# Substitutions in a minibinder against an oomycete ubiquitin-like protease domain

The target was a ubiquitin-like protease family profile domain-containing protein from Oomycota.

Target sequence: MAVTQVLNYHDVQLYDSDVALFATRQWLNDNAINFYLQFLTHDALNGGAVADLLLMDPAVVSCMMLQCDDDDEYEDLGRGLTLDSKRVCFIPMNDNDQFGGESTHWSLLVYRRDERTFAHYDSSSGHNAHAAKRIMAEFEKMLRLCGAVDGHAAKATFVDVRETPQQRNGYDCGMYVLVITEYLCRKYVHEQQQQRGDGGNAEPMPSMQAFVTPERVTRTRLEMPALVQRLRREQQAAGGHR

Starting minibinder sequence: MLELIRKMAELFEDMMENGGNSEKQAEYLQLFHEFKQEYKSGPPEEKKEGKKEYKKFLDFMLEMFRRFRRRRR

In silico complex, binder last:
Amino acid sequence: MAVTQVLNYHDVQLYDSDVALFATRQWLNDNAINFYLQFLTHDALNGGAVADLLLMDPAVVSCMMLQCDDDDEYEDLGRGLTLDSKRVCFIPMNDNDQFGGESTHWSLLVYRRDERTFAHYDSSSGHNAHAAKRIMAEFEKMLRLCGAVDGHAAKATFVDVRETPQQRNGYDCGMYVLVITEYLCRKYVHEQQQQRGDGGNAEPMPSMQAFVTPERVTRTRLEMPALVQRLRREQQAAGGHR
Amino acid sequence: MLELIRKMAELFEDMMENGGNSEKQAEYLQLFHEFKQEYKSGPPEEKKEGKKEYKKFLDFMLEMFRRFRRRRR
């Protein structure tokens, strides 16, 4: 019962029990996933192209799937997410379909507005494809109702990405979501800089397979406690003394 | 209207802590339907209060999702 809040980072209230999930061989919860997504959004990524990206809180995805009923609830949620301003939406997802249900697997669904495509990245290939299609249907409904997509637009395409790096254990699925998300965000920002002509002599991005490795996944997990402590120190220094 | 959203919150919390089933979920949806009917049919000040209470409930729901352990340790 003695759970201690260790960091209040943007809208994330992070507890010592959440941080412990990174450093151990345990499955990540919603809060741990959302923490890293907020870190990517606010600290790790730079440049104007970051405004094009939505990295969704898994709790908000659950709210969309389990609480939205009438059109105005979908519209309000989509407007609150400012979907009309986002070109790429990252949707962390799991296979749970009821309140209080347990899930067995995290995967990632990515919507790209220009291509009208939902790409599903599953580090345990094939596991979540059915759940991903359900989430796509709900997200597309939200896009139309909030006006981010024309109500008469053709249905988006679903792609299950066969080349997705595969996890080698039973507990890293959440980390694969985070590291794949990081890769795709950095690739997007890099590509936008090149297309706009202000990238200069930027180094090329590696392939996803070269970036998303078991070694990077493990390193990223082990670095989280130190990252949390660094962010705590930065907030205390910025807030002054007492 | 406040009684309905309180019942919704109790049932939601019960489902998150003790597990959902089709019967609890149907009851929850019925309460939600009744709540929406009450505030949508009221005068403007009641509609505003209903929206405010619903947003507070959503904030509670999001907090429950974020802290709830969906995967077993």
């Amino acid at each position: 019962m003695a759970v201690t809040q260790v960091l209040n980072y943007h809208d994330v209230q992070l507890y010592d029990s959440d941080v412990a999930l990174f450093a151990t061989r345990q499955w990540l919860n919603d809060n741990a996933i959302n923490f890293y997504l907020q870190f990517l959004t606010h600290d790790a990524l730079n440049g104007g192209a970051v405004a094009d990206l939505l990295l969704m809180d898994p709790a908000v995805v659950s709210c969309m799937m389990l609480q939205c009923d009438d059109d105005d609830e979908y519209e309000d949620l989509g407007r609150g997410l400012t979907l009309d301003s986002k070109r790429v939406c990252f949707i962390p997802m799991n296979d749970n379909d009821q309140f209080g249900g347990e899930s067995t697997h995290w995967s990632l669904l990515v919507y790209r507005r220009d291509e009208r495509t939902f790409a599903h990245y599953d580090s345990s290939s094939g596991h979540n494809a059915h759940a991903a299609k359900r989430i796509m249907a709900e997200f597309e409904k939200m896009l139309r109702l909030c006006g981010a997509v024309d109500g008469h637009a053709a249905k988006a395409t679903f792609v299950d990405v066969r080349e997705t790096p595969q996890q080698r254990n039973g507990y890293d699925c959440g980390m694969y979501v985070l590291v794949i998300t990081e890769y795709l965000c950095r690739k997007y920002v890099h590509e936008q800089q090149q297309q706009r002509g202000d990238g200069g002599n930027a180094e090329p991005m590696p392939s996803m397979q070269a970036f998303v490795t078991p070694e990077r996944v493990t390193r990223t997990r082990l670095e989280m406690p130190a990252l949390v402590q660094r962010l705590r120190r930065e907030q205390q220094a910025a807030g002054g003394h007492r | 209207m406040l009684e309905l959203i309180r019942k919704m919150a109790e049932l939601f919390e019960d489902m998150m802590e003790n597990g959902g089933n089709s019967e609890k979920q149907a009851e929850y949806l019925q309460l939600f339907h009744e709540f929406k009917q009450e505030y949508k049919s009221g005068p403007p000040e009641e509609k505003k209060e209903g929206k405010k209470e619903y947003k507070k409930f959503l904030d509670f729901m999001l907090e429950m999702f974020r802290r709830f352990r969906r995967r077993r340790r």

All structures and outcomes described here were computational predictions, and none was measured.

## Design 1: Y54I

Y54I, in the binder's third helix, was far inferior by the score to the starting design, which remained the incumbent. Y54 had formed a hydrogen bond with target Q67. Isoleucine is shorter and has no hydroxyl, so loss of that bond was a plausible cause, although the variant could not be placed reliably on the target.

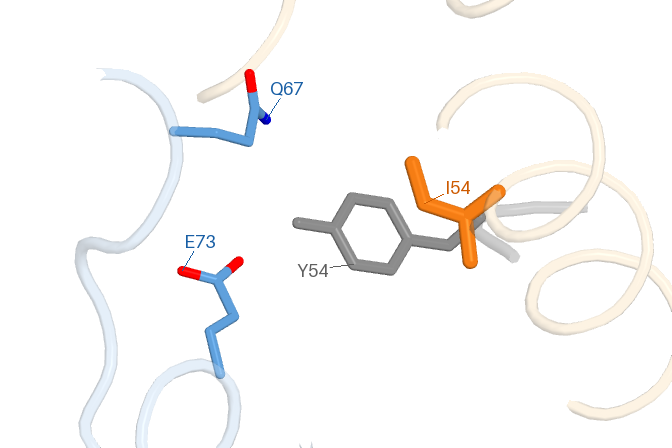
Y54I beside target Q67 and E73, with the old side chain in gray, the new one in orange and target residues in blue. Each close-up shows one of several predicted models, with close polar atoms joined by dashes; the text counts only contacts that most of the models share.

## Design 2: G20T+F57N+M61H+F65I

By the score, G20T+F57N+M61H+F65I was far inferior to the incumbent and was discarded. In helix 3, M61 had packed against target Q67 and F99, and F65 against target A59, S62, C63, L66 and F99. Binder F57 and the loop residue G20 had made only glancing contacts. No dependable binding mode emerged. More polar or smaller side chains may have disrupted the hydrophobic packing, but no single substitution could be blamed.

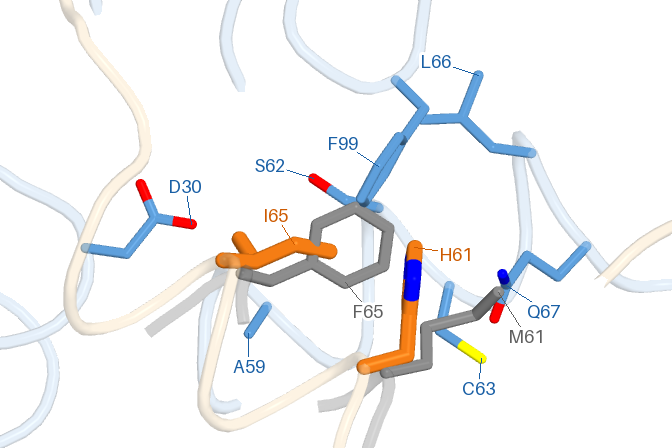
F65I and M61H with target A59, S62, C63, L66, Q67 and F99.

## Design 3: M15V+M16Y+L62I+F65M

The combination M15V+M16Y+L62I+F65M also proved far inferior by the score, leaving the incumbent in place. M15 and M16, in helix 1, had joined binder F65 around target F99, while L62, in helix 3, had rested on target A59 and V60. The new complex was too uncertain to inspect. Because the replacements were still largely hydrophobic, the result suggested that side-chain shape mattered too.

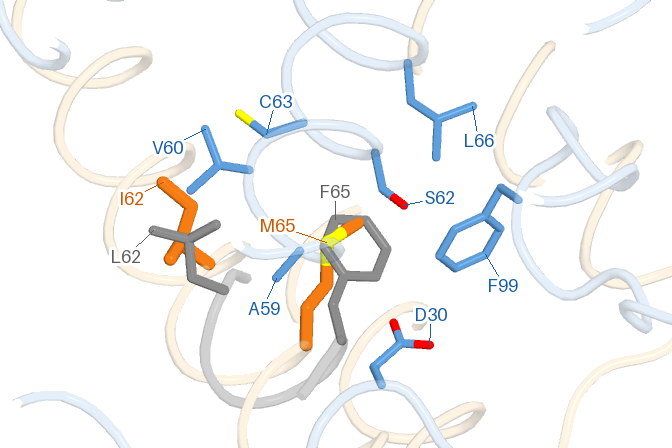
F65M and L62I with target A59, V60, S62, C63, L66 and F99.

## Design 4: R71A

R71A, in the binder's C-terminal loop, was inferior by the score and was not kept. Arginine had lain against target W27, whereas alanine only grazed target W27 and S103. Binder R67 also lost its packing with target Y15. A methyl group was probably too small to cover the tryptophan ring usefully.

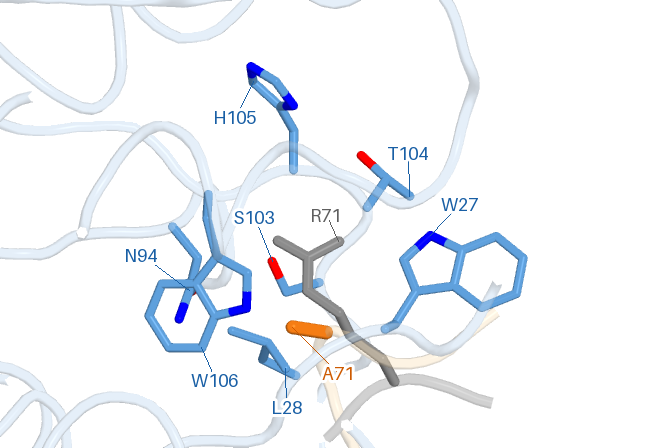
R71A near target W27, S103 and W106.

## Design 5: F32H

F32H, in helix 2, was superior by the score and became the incumbent. Phenylalanine had packed against target Q67 and E73. Histidine kept the first contact and formed a hydrogen bond with E73, which suggested that a polar ring suited this polar surface better. Target E73 also gained packing from binder K36 and a hydrogen bond from binder Y54, although K36 gave up its salt bridge with target D69.

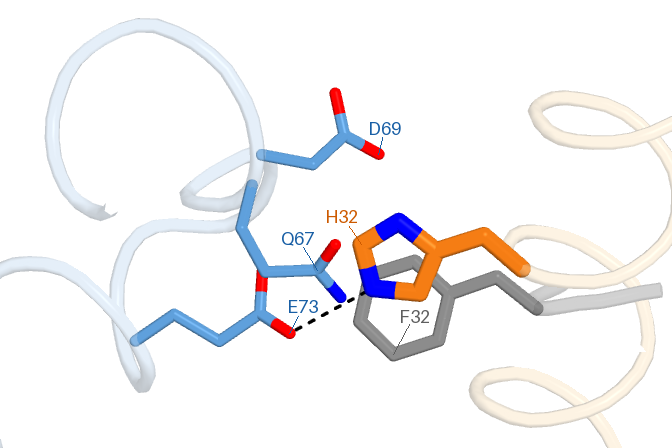
F32H with target Q67, D69 and E73.

## Design 6: R67Y

Adding R67Y, in helix 3, made the design inferior by the score to the F32H incumbent, so arginine stayed. R67 had packed against target Y15. Tyrosine did the same, reached target N31 and formed a hydrogen bond with the backbone of target Q13. Elsewhere, binder G20 gained a backbone hydrogen bond with target F99, and binder R71 settled against target W27. These added contacts did not explain the outcome.

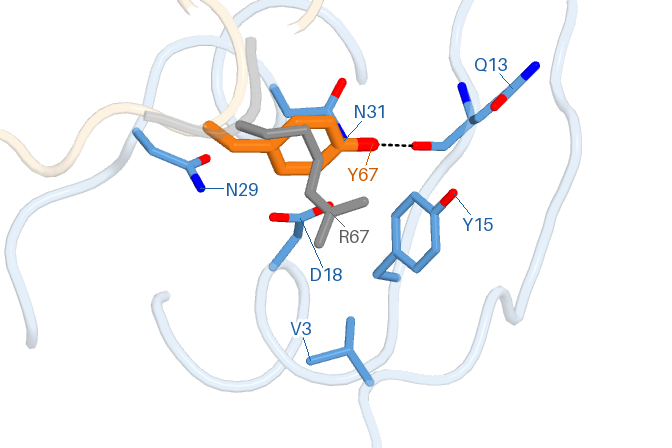
R67Y near target Q13, Y15 and N31.

## Design 7: Q25N+H32Y+S41A+L62I

Q25N+H32Y+S41A+L62I was inferior by the score and was set aside. In helix 2, N25 lost the packing that glutamine had made with target F99. Y32 kept the hydrogen bond to target E73 but leaned on target D69 instead of Q67, and binder position 41 had no lasting contact before or after. In helix 3, I62 met target V60 and C63, where leucine had met A59 and V60.

Salt bridges formed from binder K51 and R66 to target D76 and D11, respectively, while binder L58 lost its packing with target Q67. Reduced coverage of target Q67 and F99 may have outweighed the gains, but the four effects could not be separated.

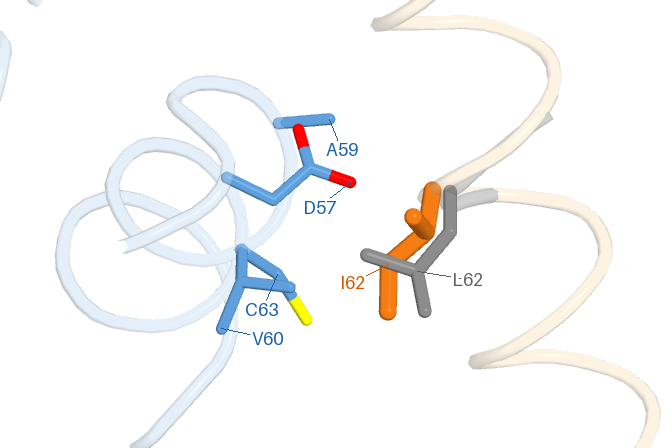
L62I with target D57, A59, V60 and C63.

## Design 8: L62I

On its own, L62I was superior by the score, and it joined F32H in the incumbent. Leucine had packed against target A59 and V60, whereas isoleucine only brushed these residues and target D57 and C63. Local packing therefore did not account for the gain. Binder R66 acquired a hydrogen bond to the backbone of target D11, perhaps because helix 3 sat a little differently. The result suggested that the setback in design 7 involved its other substitutions.

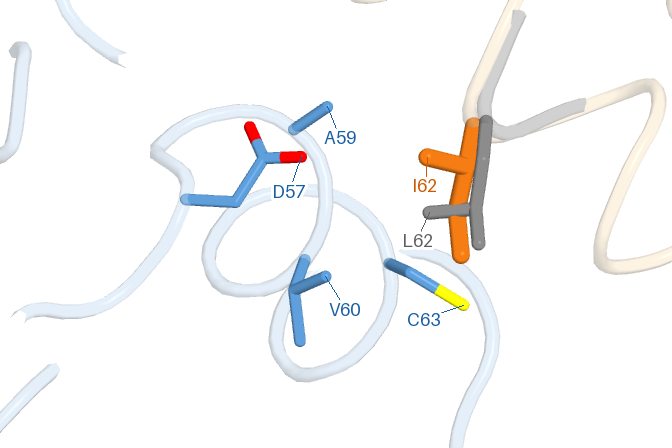
L62I beside target D57, A59, V60 and C63.

## Design 9: Y54F

With Y54F, the design was inferior by the score, and tyrosine was retained. Removing the hydroxyl eliminated hydrogen bonds to target Q67 and E73 and left the ring in only faint contact with them. Binder H32 and K36 also lost packing with target Q67 and E73, respectively, although binder Q25 gained contacts with target Q98 and F99. Together with Y54I, this pointed to the hydroxyl as an important part of position 54.

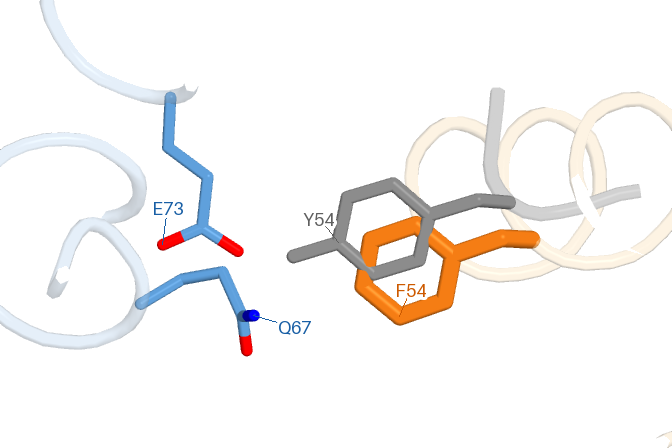
Y54F with target Q67 and E73.

## Design 10: F57M+F65D+F68R+R70M

F57M+F65D+F68R+R70M was far inferior by the score and did not displace the incumbent. In helix 3, F57 had skimmed target Q67, F65 had occupied the patch around target L66 and F99, and F68 had covered target G100. R70, in the terminal loop, had lain against target W27 and W106. The variant had no trustworthy placement. Burying aspartate at position 65 would be expected to be costly, and every design that replaced F65 had fared much worse, but none had changed it alone.

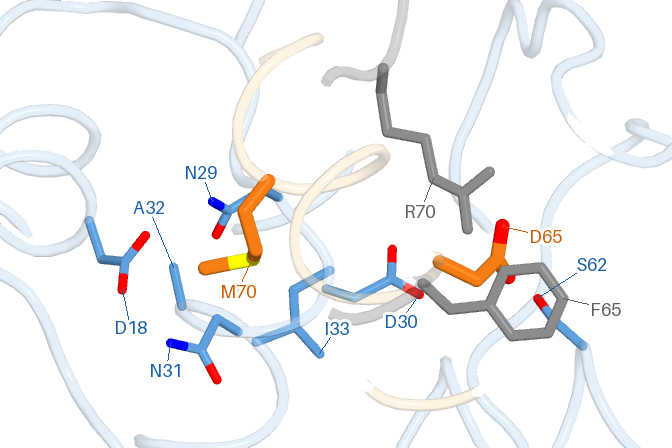
F65D and R70M laid onto the earlier design's pose, near target N29, D30, N31 and S62.

## Design 11: M15V+G20V+R71D+R73M

M15V+G20V+R71D+R73M gave a design far inferior by the score, and it was dropped. Binder V15 still packed against target F99, and loop position 20 remained in marginal contact. In the terminal loop, however, D71 and M73 lost the contacts that the arginines had made with target E102 and T104. Binder K36 also lost its salt bridge with target D70. Reducing the tail's positive charge near an acidic surface may have loosened it, though no substitution was isolated.

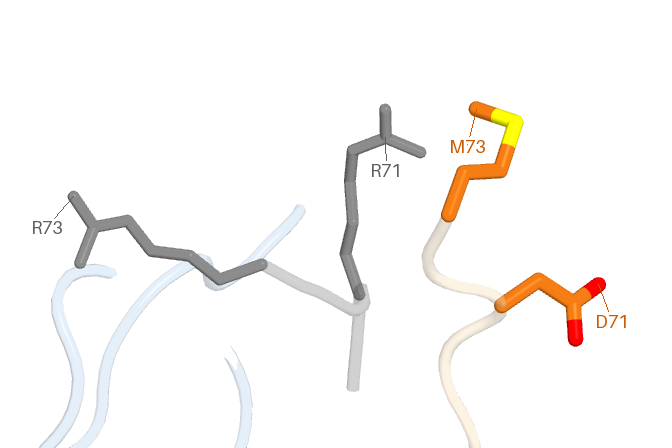
R73M and R71D, with the old binder laid onto the new pose and no target residue close enough to be drawn.

## Design 12: K36H

The helix 2 substitution K36H was inferior by the score, so the incumbent kept lysine. K36 had formed salt bridges with target D70 and E73. Histidine packed against both and made a hydrogen bond to E73, but neither salt bridge survived. This acidic patch probably favored a long, positively charged side chain over a shorter, mostly neutral ring.

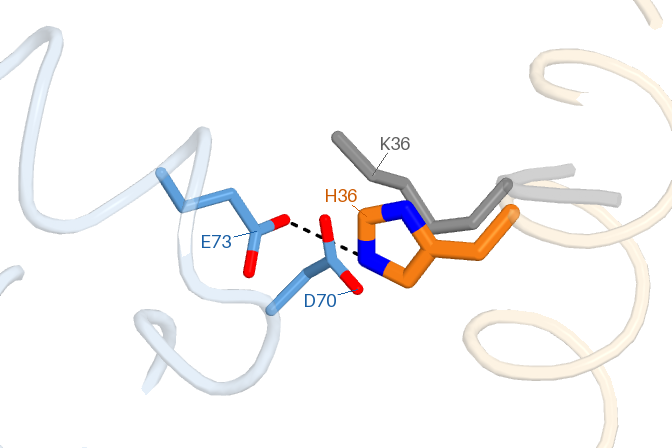
K36H with target D70 and E73.

## Design 13: R72K

R72K, in the terminal loop, was about level with the incumbent by the score and was not adopted. Arginine had only grazed target R25, Q26 and W27, and lysine made no persistent contact. The exchange preserved the charge, and there was apparently little contact to lose.

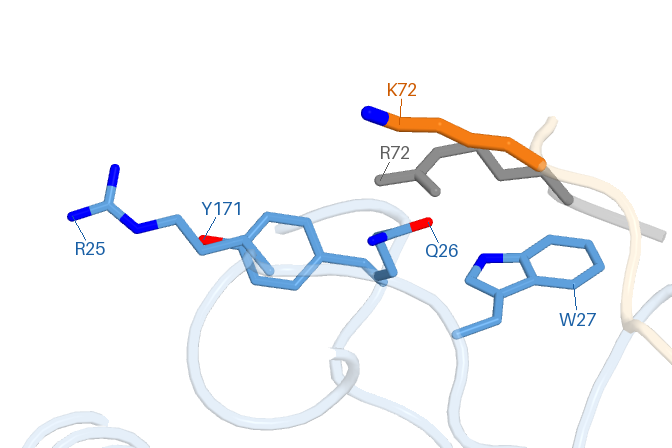
R72K near target R25, Q26, W27 and Y171.

## Design 14: F12L+Q25N+R71F+R72K

F12L+Q25N+R71F+R72K was superior by the score, and all four substitutions entered the incumbent. In helix 1, L12 packed against target F99 as phenylalanine had. In helix 2, Q25 had barely reached that residue, whereas N25 packed against target Q98 and F99 and formed a hydrogen bond with the F99 backbone.

The terminal loop changed partners. R71 had rested on target E102, but F71 lay against target W27, N29, S103 and W106, where two tryptophans offered a suitable surface for an aromatic ring. K72 exchanged arginine's faint contacts for packing with target E102 and T104 and a backbone hydrogen bond with target S103. Binder G20 also gained a backbone hydrogen bond with target G100, and binder R69 a salt bridge with target D30. Binder M16, F65 and R66 lost packing with target F99, C63 and N31, respectively.

R71F may have anchored the tail, but the credit belonged to the combination. R72K alone had been neutral, and N25 had made no lasting contact in design 7, so their contacts appeared to depend on context.

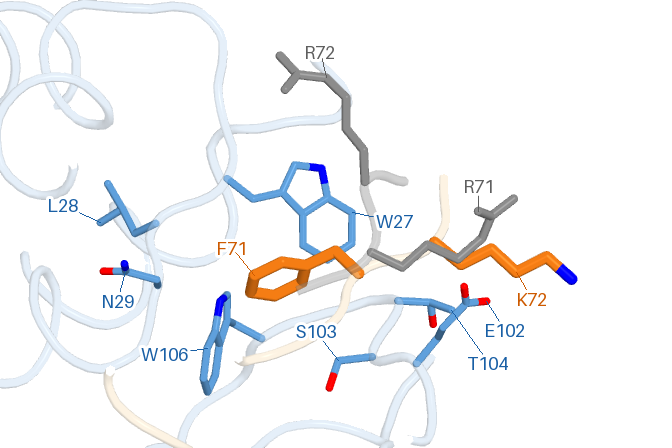
R71F and R72K with target W27, N29, E102, S103, T104 and W106.

## Design 15: F71V

By the score, F71V was inferior, and phenylalanine stayed. Valine still packed against target W27, S103 and W106 but no longer against N29. Binder R70 lost its packing with target G100 and E102, although binder F65 regained target C63. As with alanine earlier, a small side chain at position 71 seemed to fill this site less well.

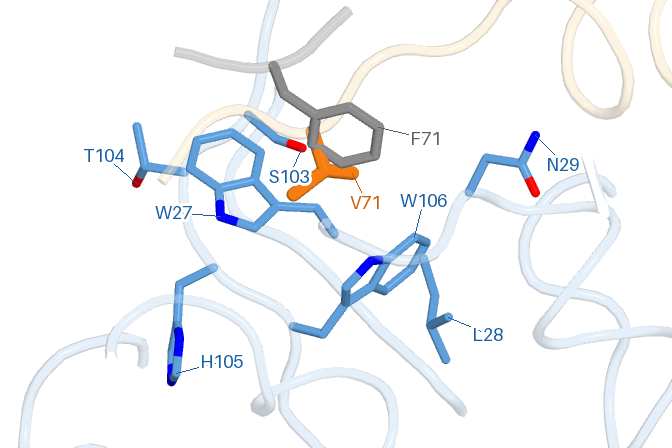
F71V with target W27, N29, S103 and W106.

## The resulting binder

The best binder overall was design 14, which carried F12L+Q25N+H32 in its first two helices and I62, F71 and K72 beyond them, making the full set F12L+Q25N+F32H+L62I+R71F+R72K. It was far superior by the score to the starting design, and its interface was predicted with confidence.

Final sequence: MLELIRKMAELLEDMMENGGNSEKNAEYLQLHHEFKQEYKSGPPEEKKEGKKEYKKFLDFMIEMFRRFRRFKR

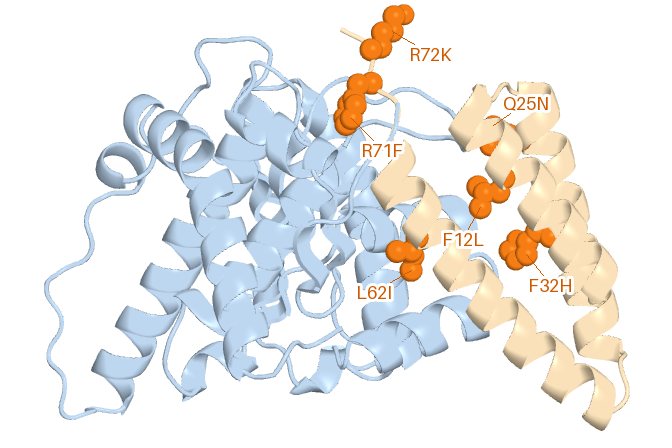
The whole final complex, with the target in pale blue, the binder in pale orange and side chains that differ from the start as orange spheres.

## What this target wanted from a binder

The predictions favored hydrophobic packing around target F99, supplied by binder L12, M15, Y28, M61 and F65, with isoleucine preferred to leucine at binder position 62 beside target A59 and V60. At target Q67 and E73 they favored rings able to form hydrogen bonds, notably binder H32 and Y54, alongside a positive K36 for target D70 and E73. In the best design, binder R66 and R69 paired with target aspartates, and the aromatic binder F71 lay against target W27 and W106.

The predictions argued against removing the hydroxyl at binder position 54 or the charge at 36, placing tyrosine at 67, and using a small side chain at 71. They also disfavored the combinations that replaced F65 or brought aspartate into the tail.